# An antibody Fv against desulfoferrodoxin

Desulfoferrodoxin is a non-heme iron protein known for reducing superoxide, and the target here comes from the bacterial candidate phyla. Its site comprises a face of β-strands, the neighbouring loops and the N-terminal segment. All structures and binding effects described here are computed, and none is measured.

Target sequence: MAPLIKKAIDKNNLTDSERKHIPFITRIETEVTVFCGDGITHPMEDDHWIIFIELFKNGESVEKITLKKTDEPKAVFTLADISDTDTITAHAFCNLHGIWESL

Starting Fv: VH: EVQLVQSGAEVKKPGESLRISCKGSGYTFTKYYIEWVRQMPGKGLEWMGDIDPDTSKTNYSPSFQGHVTISADKSISTAYLQWSSLKASDTAMYYCARPYGENMPDFAYWGQGTLVTVSS VL: DIVMTQTPLSLPVTPGEPASISCKSSQSFLGSYSLSDFLTWYLQKPGQSPQLLIYWNYVRLSGVPDRFSGSGSGTDFTLKISRVEAEDVGVYYCQNFHKNTLTFGQGTKLEIK

Here is the predicted structure of the unmutated complex.
């Protein structure tokens, strides 16, 4: 079986599909915003949408936000204990195109 | 639009070989695994294994490892299930299936089934 | 090896009444993309191929009526039908995915009384 979690093949040369599906992380202090995607907004439609966005700190899940088809493909997390040495990653699940990991 | 069309019913004797087929259409064949599922008469569903049609990499259920061969020919969008020597216990309906999501185990598209009857 | 146990095996229901089908795994599914995240429900109507109802534990496939709902976590999962209709007759299967292996439950036959 192909890898469950999809990642960018070349981080310096993303395809349109990768830019649309990869969750992009913006952090301001304790607020972490995750959006699908980069310059291209992933659809939120009856048969094609982002089901959830999940945030990880140092490889450990901290919160998963389930999205409605009427929402933006975006999740906002508040993390009280983030340091500069913490690794923050996200996953986004597209019902048609699988689970994608942030850069 | 997405369709999986299987080869027709087979009546065989023990010891004979058999290959049945599953042809995919309406989608990019190499982007999705093809799954094989057995249903013995009056019984439930049993996952047999799958194949990545792009690389021909296979996974088998431990119950079926060594008993069947799964293969694919991506040039004609077709997956195969094959026995070198059939047994009466191979009498069953055989389904191929494809996931709804890429890399996901959620079988949304199913072939019509191929009934294999092995009788002595 | 993971065993998926469905109860009941036979479920006669009066039309218009609710129905509930249990699916239990022999191992815990909690956490990261393991068994609980890949719980899938199928219906096989008489003489037909299986059809997907619910994937990812609770997500209905487009076109599946909203009287069907899935829930649960860990080892215990439930498919509910809020009001059974005649077209709901058939055998219901749960399915998990763990370590590249898929396992079906033994099936629950729903019949109209």

Binder residues are labelled VH or VL and numbered sequentially along each chain; unlabelled residues belong to the target. Each variant is built on, and compared with, the working design, the best so far.

## The strand face and the N-terminus

For the VH p.Met104Leu / VL p.Trp56Tyr / VL p.Asn100Phe variant, the prediction is better binding. VH Leu104 retains Phe93 and Gly98 but releases Leu4. VL Tyr56 still lies against Phe52 and Phe93, trades Ile99 for Ile51, and hydrogen-bonds to Lys64. VL Phe100 covers Met1 and Ala2, where asparagine only grazed Met1. The added nonpolar cover and hydrogen bond may both help, and all three mutations enter the working design.

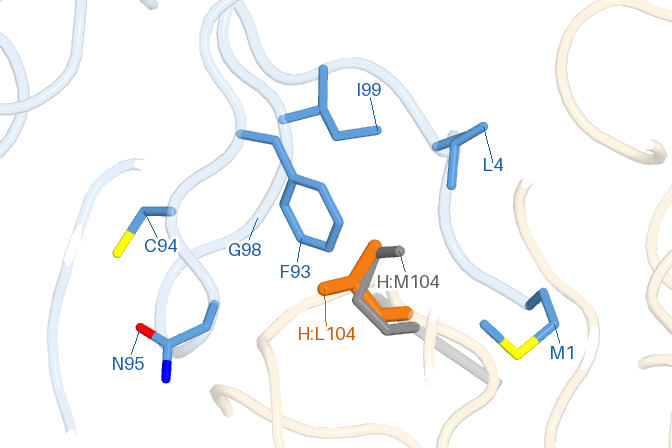
VH p.Met104Leu near Leu4, Phe93 and Gly98, with the old side chain gray, the new one orange and target residues blue. In every panel, a dashed line is a polar contact in that particular model; the text goes by what most predictions agree on, which may be fewer bonds.

The binder is next altered by VH p.Lys57Glu / VL p.Ser36Gly / VL p.Phe97Trp, and its predicted grip tightens. VL Trp97 keeps the phenylalanine's contact with Met1, extends to Pro3 and hydrogen-bonds to the Met1 backbone, as an indole NH can. The other two positions make no steady contact before or after, so tryptophan is the likeliest contributor, though it is not isolated. All three are retained.

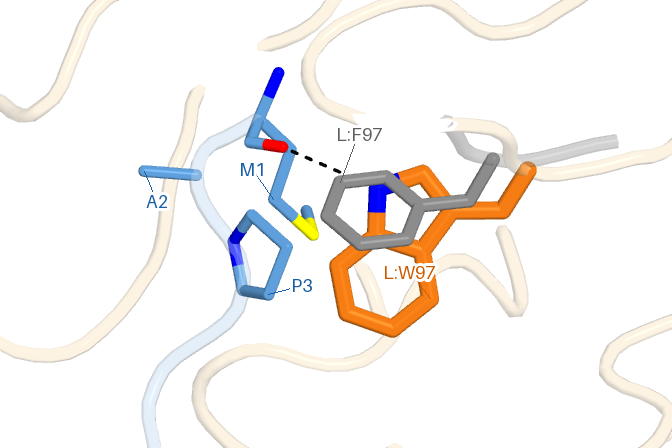
VL p.Phe97Trp beside Met1, Ala2 and Pro3.

Judged against the working design, VL p.Ser34Arg / VL p.Leu35Val / VL p.Phe100Leu confers much weaker predicted binding. VL Arg34 brushes Gly59 and Glu60 instead of Glu54 and Phe56, and the shorter VL Val35 no longer reaches Ile99. VL Leu100 touches Met1 and Ala2 but loses Pro3 and the backbone hydrogen bond to Met1. Thinner packing probably contributes, and the variant is set aside.

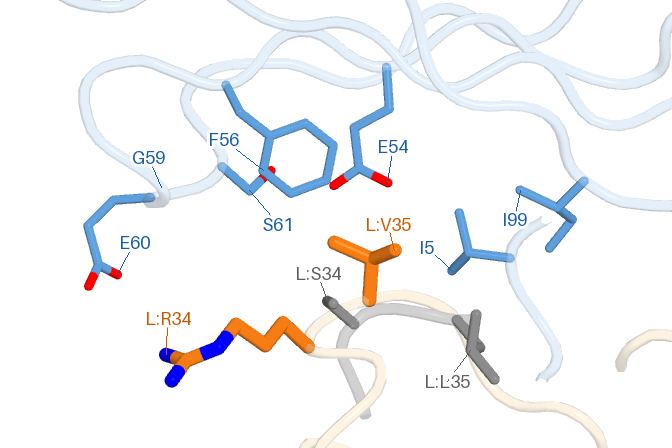
VL p.Ser34Arg / VL p.Leu35Val with Glu54, Phe56, Gly59, Glu60 and Ile99.

## Around Phe93 and Leu96

With VH p.Leu104Glu / VL p.Gly36Pro / VL p.Ser62Arg, the Fv is expected to bind far worse. The complex cannot be modelled reliably, so its new contacts are unknown. A carboxylate would plausibly suit Phe93 and Gly98 poorly, while proline may distort CDR-L1. VL Ser62 had only skimmed Asp46 and Asp47.

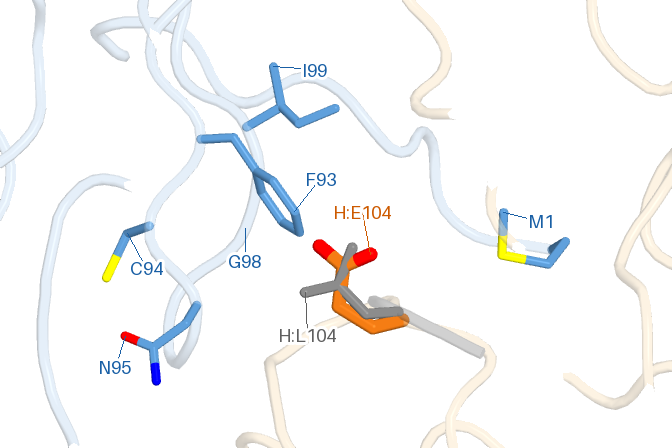
VH p.Leu104Glu with Phe93, Gly98 and Ile99.

Introducing VH p.Tyr100Asp / VL p.Leu35Ile greatly loosens the modelled grip. VL Ile35 preserves the contact with Ile99, whereas VH Asp100 scarcely reaches Leu96, against which the tyrosine rested. Replacing a ring with a short, charged group beside a leucine is the more evident cost.

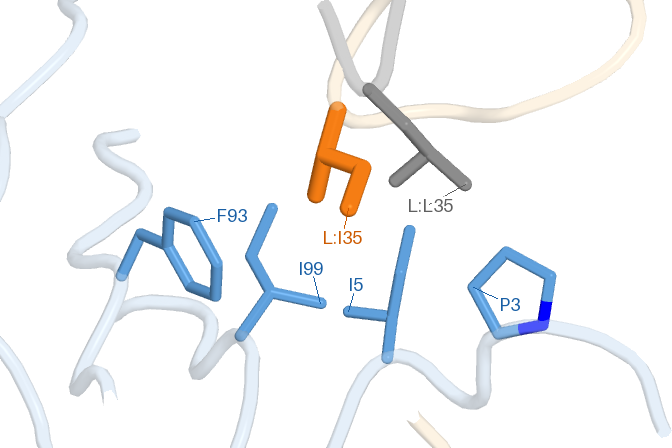
VL p.Leu35Ile with Pro3, Ile5, Phe93 and Ile99.

Relative to the working design, VH p.Tyr100Phe / VH p.Leu104Phe / VL p.Tyr56Leu confers diminished predicted binding. VH Phe100 keeps Leu96 and adds Asn95, and VH Phe104 adds Ile99. VL Leu56 maintains the packing against Ile51, Phe52 and Phe93 but cannot hydrogen-bond to Lys64. Broader nonpolar contact evidently does not guarantee improvement.

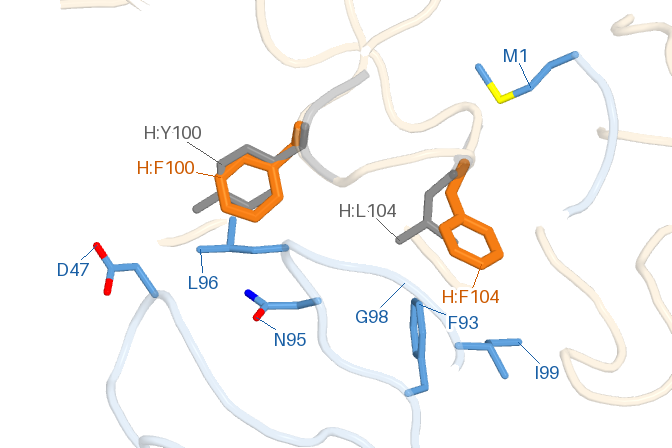
VH p.Leu104Phe / VH p.Tyr100Phe with Phe93, Asn95, Leu96 and Ile99.

## The periphery and the Asn95 loop

The VH p.Thr55Asn / VL p.Leu30Ser variant is predicted to bind better. Neither position touches the target steadily in either form, so the contacts offer no explanation; an effect on loop conformation is possible. Both mutations join the working design.

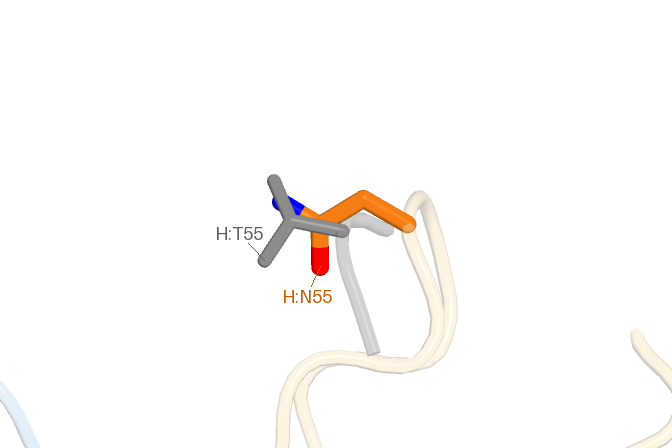
VH p.Thr55Asn, with no target residue close enough to be drawn.

The Fv is then changed by VH p.Asp52Tyr / VH p.Asp106Tyr / VH p.Phe107Leu, which loosens its computed hold. None of the original residues contacts the target steadily, and only VH Tyr106 begins to, through a hydrogen bond to the Asn95 backbone. Meanwhile VH Asp50 and VH Pro105 stop packing against Met1, and VL Ser34 loses its backbone hydrogen bond to Lys64. These indirect losses may outweigh the new bond.

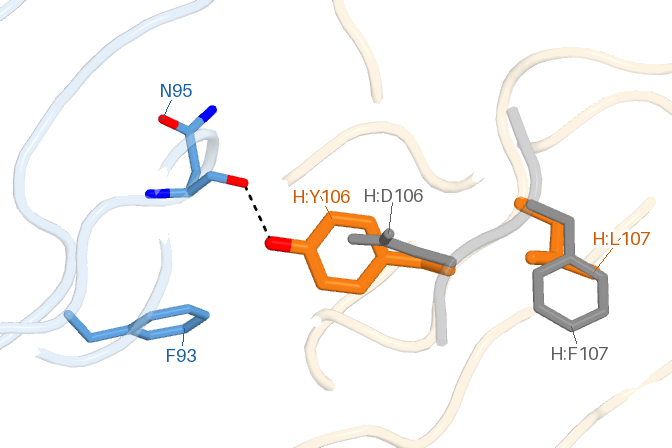
VH p.Asp106Tyr / VH p.Phe107Leu with Phe93 and Asn95.

Compared with the working design, VL p.Ser34Tyr / VL p.Tyr55Leu / VL p.Tyr58Thr confers greatly diminished predicted binding. In the current working model, VL Ser34 hydrogen-bonds to Glu54 and His91, and through its backbone to Lys64. Tyrosine replaces these bonds with packing on Ile5 and His91. VL Leu55 gives up the hydrogen bond to Asn95 and meets Phe93 instead, while VL Thr58 loses marginal contacts with Ile51 and Thr66. The Fv shifts on the target, consistent with the removal of polar anchors.

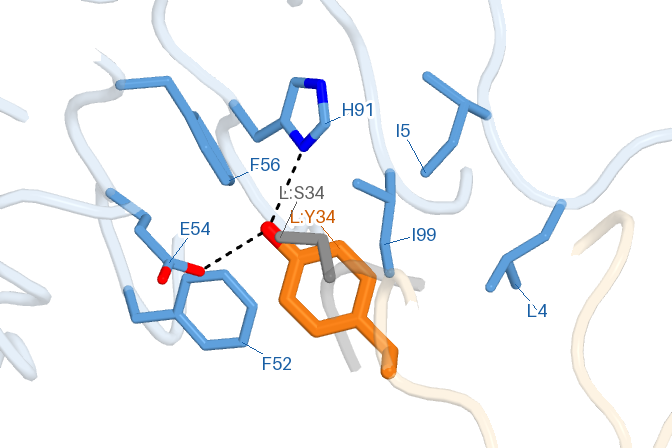
VL p.Ser34Tyr with Ile5, Glu54 and His91.

For VH p.Asp50Asn / VH p.Gly101Leu / VL p.Ser62Lys, the calculation indicates far weaker binding. VH Asn50 loses the aspartate's packing and hydrogen bond at Met1, and VL Lys62 only brushes Asp47. VH Leu101 reaches Phe93 and Leu96, but the adjacent VH Glu102 loses its backbone hydrogen bond to Leu96 and its contact with His97. Glycine may permit a loop shape that leucine does not.

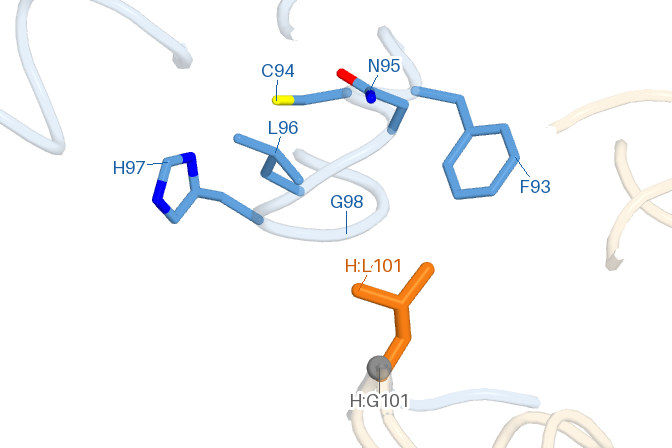
VH p.Gly101Leu with Phe93, Leu96 and His97, the old binder laid onto the new pose.

The mutations VL p.Ser32Phe / VL p.Tyr55Phe / VL p.Ser62Tyr sharply loosen the predicted grip. VL Phe32 loses the serine's faint contacts with Pro3 and Ile99, while VL Tyr62 settles against Asp46 and Asp47. Lacking a hydroxyl, VL Phe55 leaves Asn95 for Ile51. Both replacements of this framework tyrosine thus forfeit the Asn95 bond, which suggests, without isolating it, that the hydroxyl matters.

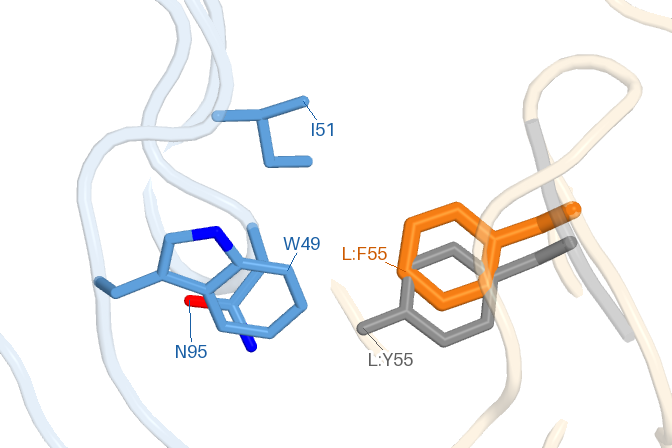
VL p.Tyr55Phe with Trp49, Ile51 and Asn95.

## The Met1 pocket and CDR-L1

Set against the working design, VH p.Asp50Glu / VH p.Asn103Ser / VL p.Gly31Ser confers much poorer computed binding. VH Glu50 preserves the aspartate's interactions with Met1, but VH Ser103 no longer packs on Leu4, and VL Ser31 loses a slight contact with Pro3. VH Pro105 also releases Met1. These modest changes only partly explain so large a decline.

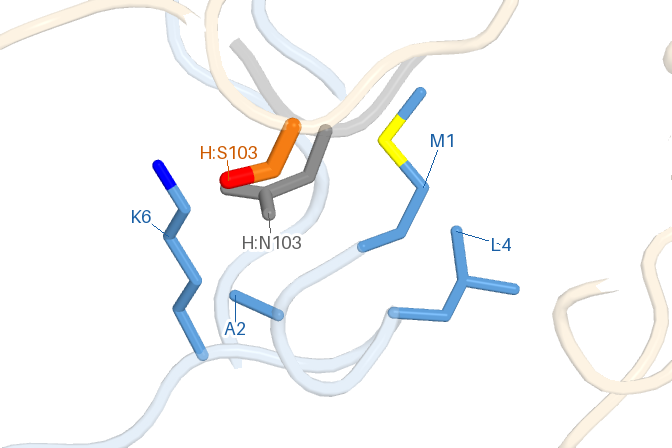
VH p.Asn103Ser with Met1, Ala2, Leu4 and Lys6.

The VH p.Tyr33Phe / VH p.Glu35Ser / VL p.Phe100Tyr variant is expected to bind worse. Both aromatic exchanges preserve their contacts, VH Phe33 with Met1 and VL Tyr100 with Met1 and Ala2. VH Ser35 loses the glutamate's slight contact with Met1, and VH Pro105 again disengages. The pocket may be subtly rearranged, but the cause is unclear.

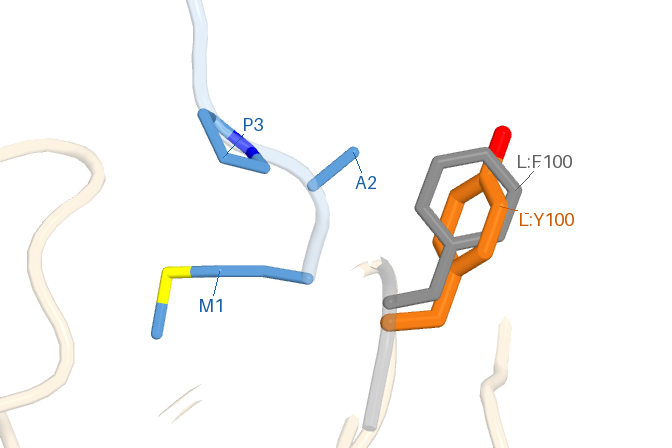
VL p.Phe100Tyr beside Met1, Ala2 and Pro3.

The binder is altered by VL p.Ser34Tyr / VL p.Phe100Trp, and its modelled grip is greatly loosened. This time VL Tyr34 keeps the hydrogen bonds to Glu54 and His91 and adds packing on Ile5, Phe52 and Ile99, though the Lys64 bond disappears. VL Trp100 spreads from Met1 to Leu4 but loses the backbone bond to Met1, from which VH Tyr33 and VH Asp50 also detach. The larger rings appear to gain surface while unseating the N-terminus.

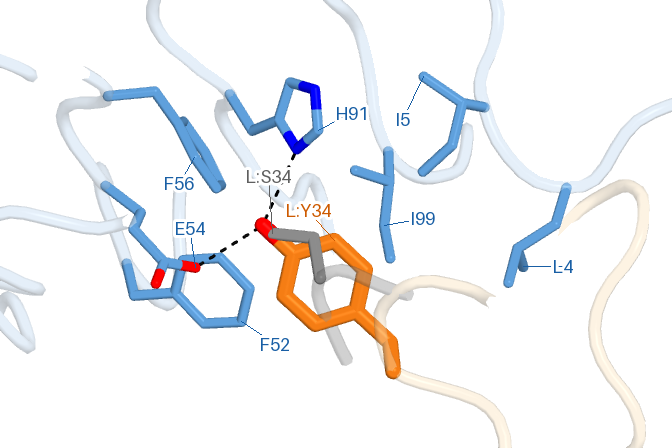
VL p.Ser34Tyr with Ile5, Phe52, Glu54, His91 and Ile99.

Judged against the working design, VH p.Tyr33Val / VL p.Ser32Met confers far weaker predicted binding. VH Val33 fails to reach Met1, and VL Met32 packs on Phe56 and His91, away from the serine's position near Pro3 and Ile99. The Fv moves, and VH Asp50 loses Met1 as well. Either the missing ring or the longer methionine could drive the displacement.

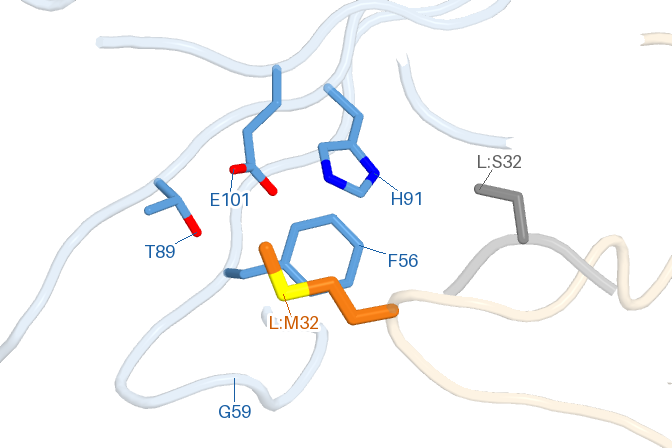
VL p.Ser32Met with Phe56 and His91, the old binder laid onto the new pose.

For VH p.Asp106Tyr / VL p.Phe29Leu, the prediction is much worse binding. VH Tyr106 again hydrogen-bonds to the Asn95 backbone, and VL position 29 remains out of steady contact. However, VL Ser34 loses its hydrogen bond to His91, VL Leu35 leaves Phe93 and VH Asn103 leaves Leu4. VL Phe29 may support CDR-L1 from within, although the VH mutation could also be responsible.

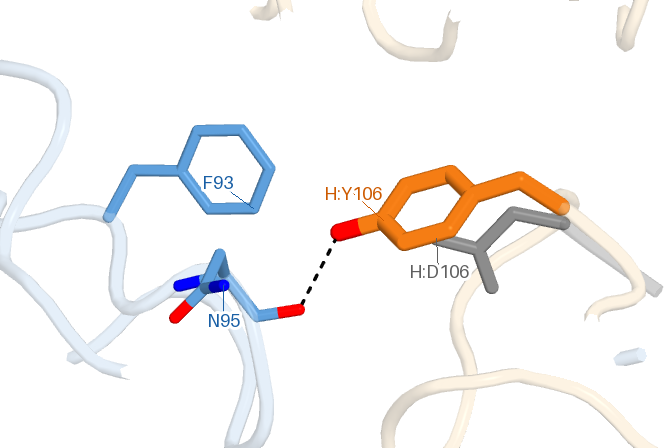
VH p.Asp106Tyr with Phe93 and Asn95.

## The complete interface

The best design is the one completed by VH p.Thr55Asn / VL p.Leu30Ser. It also carries VH p.Lys57Glu / VH p.Met104Leu and VL p.Ser36Gly / VL p.Trp56Tyr / VL p.Phe97Trp / VL p.Asn100Phe. Its interface is modelled with confidence, and it is predicted to bind far better than the starting Fv.

Final Fv: VH: EVQLVQSGAEVKKPGESLRISCKGSGYTFTKYYIEWVRQMPGKGLEWMGDIDPDNSETNYSPSFQGHVTISADKSISTAYLQWSSLKASDTAMYYCARPYGENLPDFAYWGQGTLVTVSS VL: DIVMTQTPLSLPVTPGEPASISCKSSQSFSGSYSLGDFLTWYLQKPGQSPQLLIYYNYVRLSGVPDRFSGSGSGTDFTLKISRVEAEDVGVYYCQNWHKFTLTFGQGTKLEIK

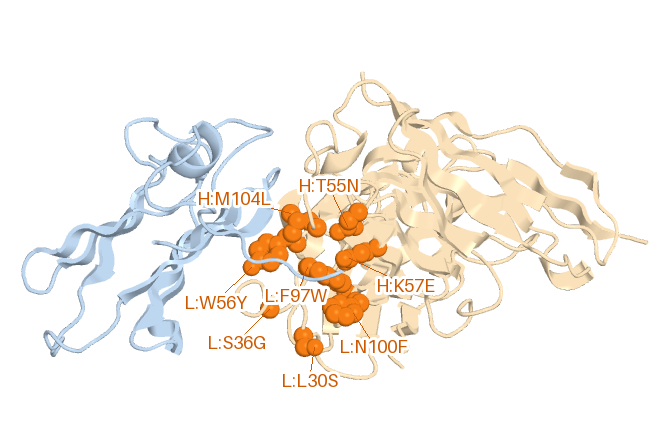
The final complex, with the target pale blue, the binder pale orange and side chains that differ from the start as orange spheres.

Because the mutations come in groups, the preferences at individual positions remain inferences. At the N-terminus, the predictions favor enclosing Met1 with VH Tyr33, VH Pro105, VL Trp97 and VL Phe100, with hydrogen bonds to its backbone from the last two and VH Asp50. VH Asn103 covers Leu4.

On the strand face, they favor leucines at VH 104 and VL 35 and tyrosine at VL 56, all around Phe93. The polar rim calls for a small hydroxyl at VL 34 for Glu54 and His91, and a tyrosine at VL 55 for Asn95. Leu96 is served by the ring of VH Tyr100 and the backbone of VH Glu102, whose carboxylate pairs with Lys6.

The predictions disfavor variants that put charge against Phe93 or Leu96, or add bulk at VL 32, VL 34, VL 62 or VH 101. They also disfavor gaining new contacts at the expense of the Met1 pocket or the hydrogen bonds along the rim.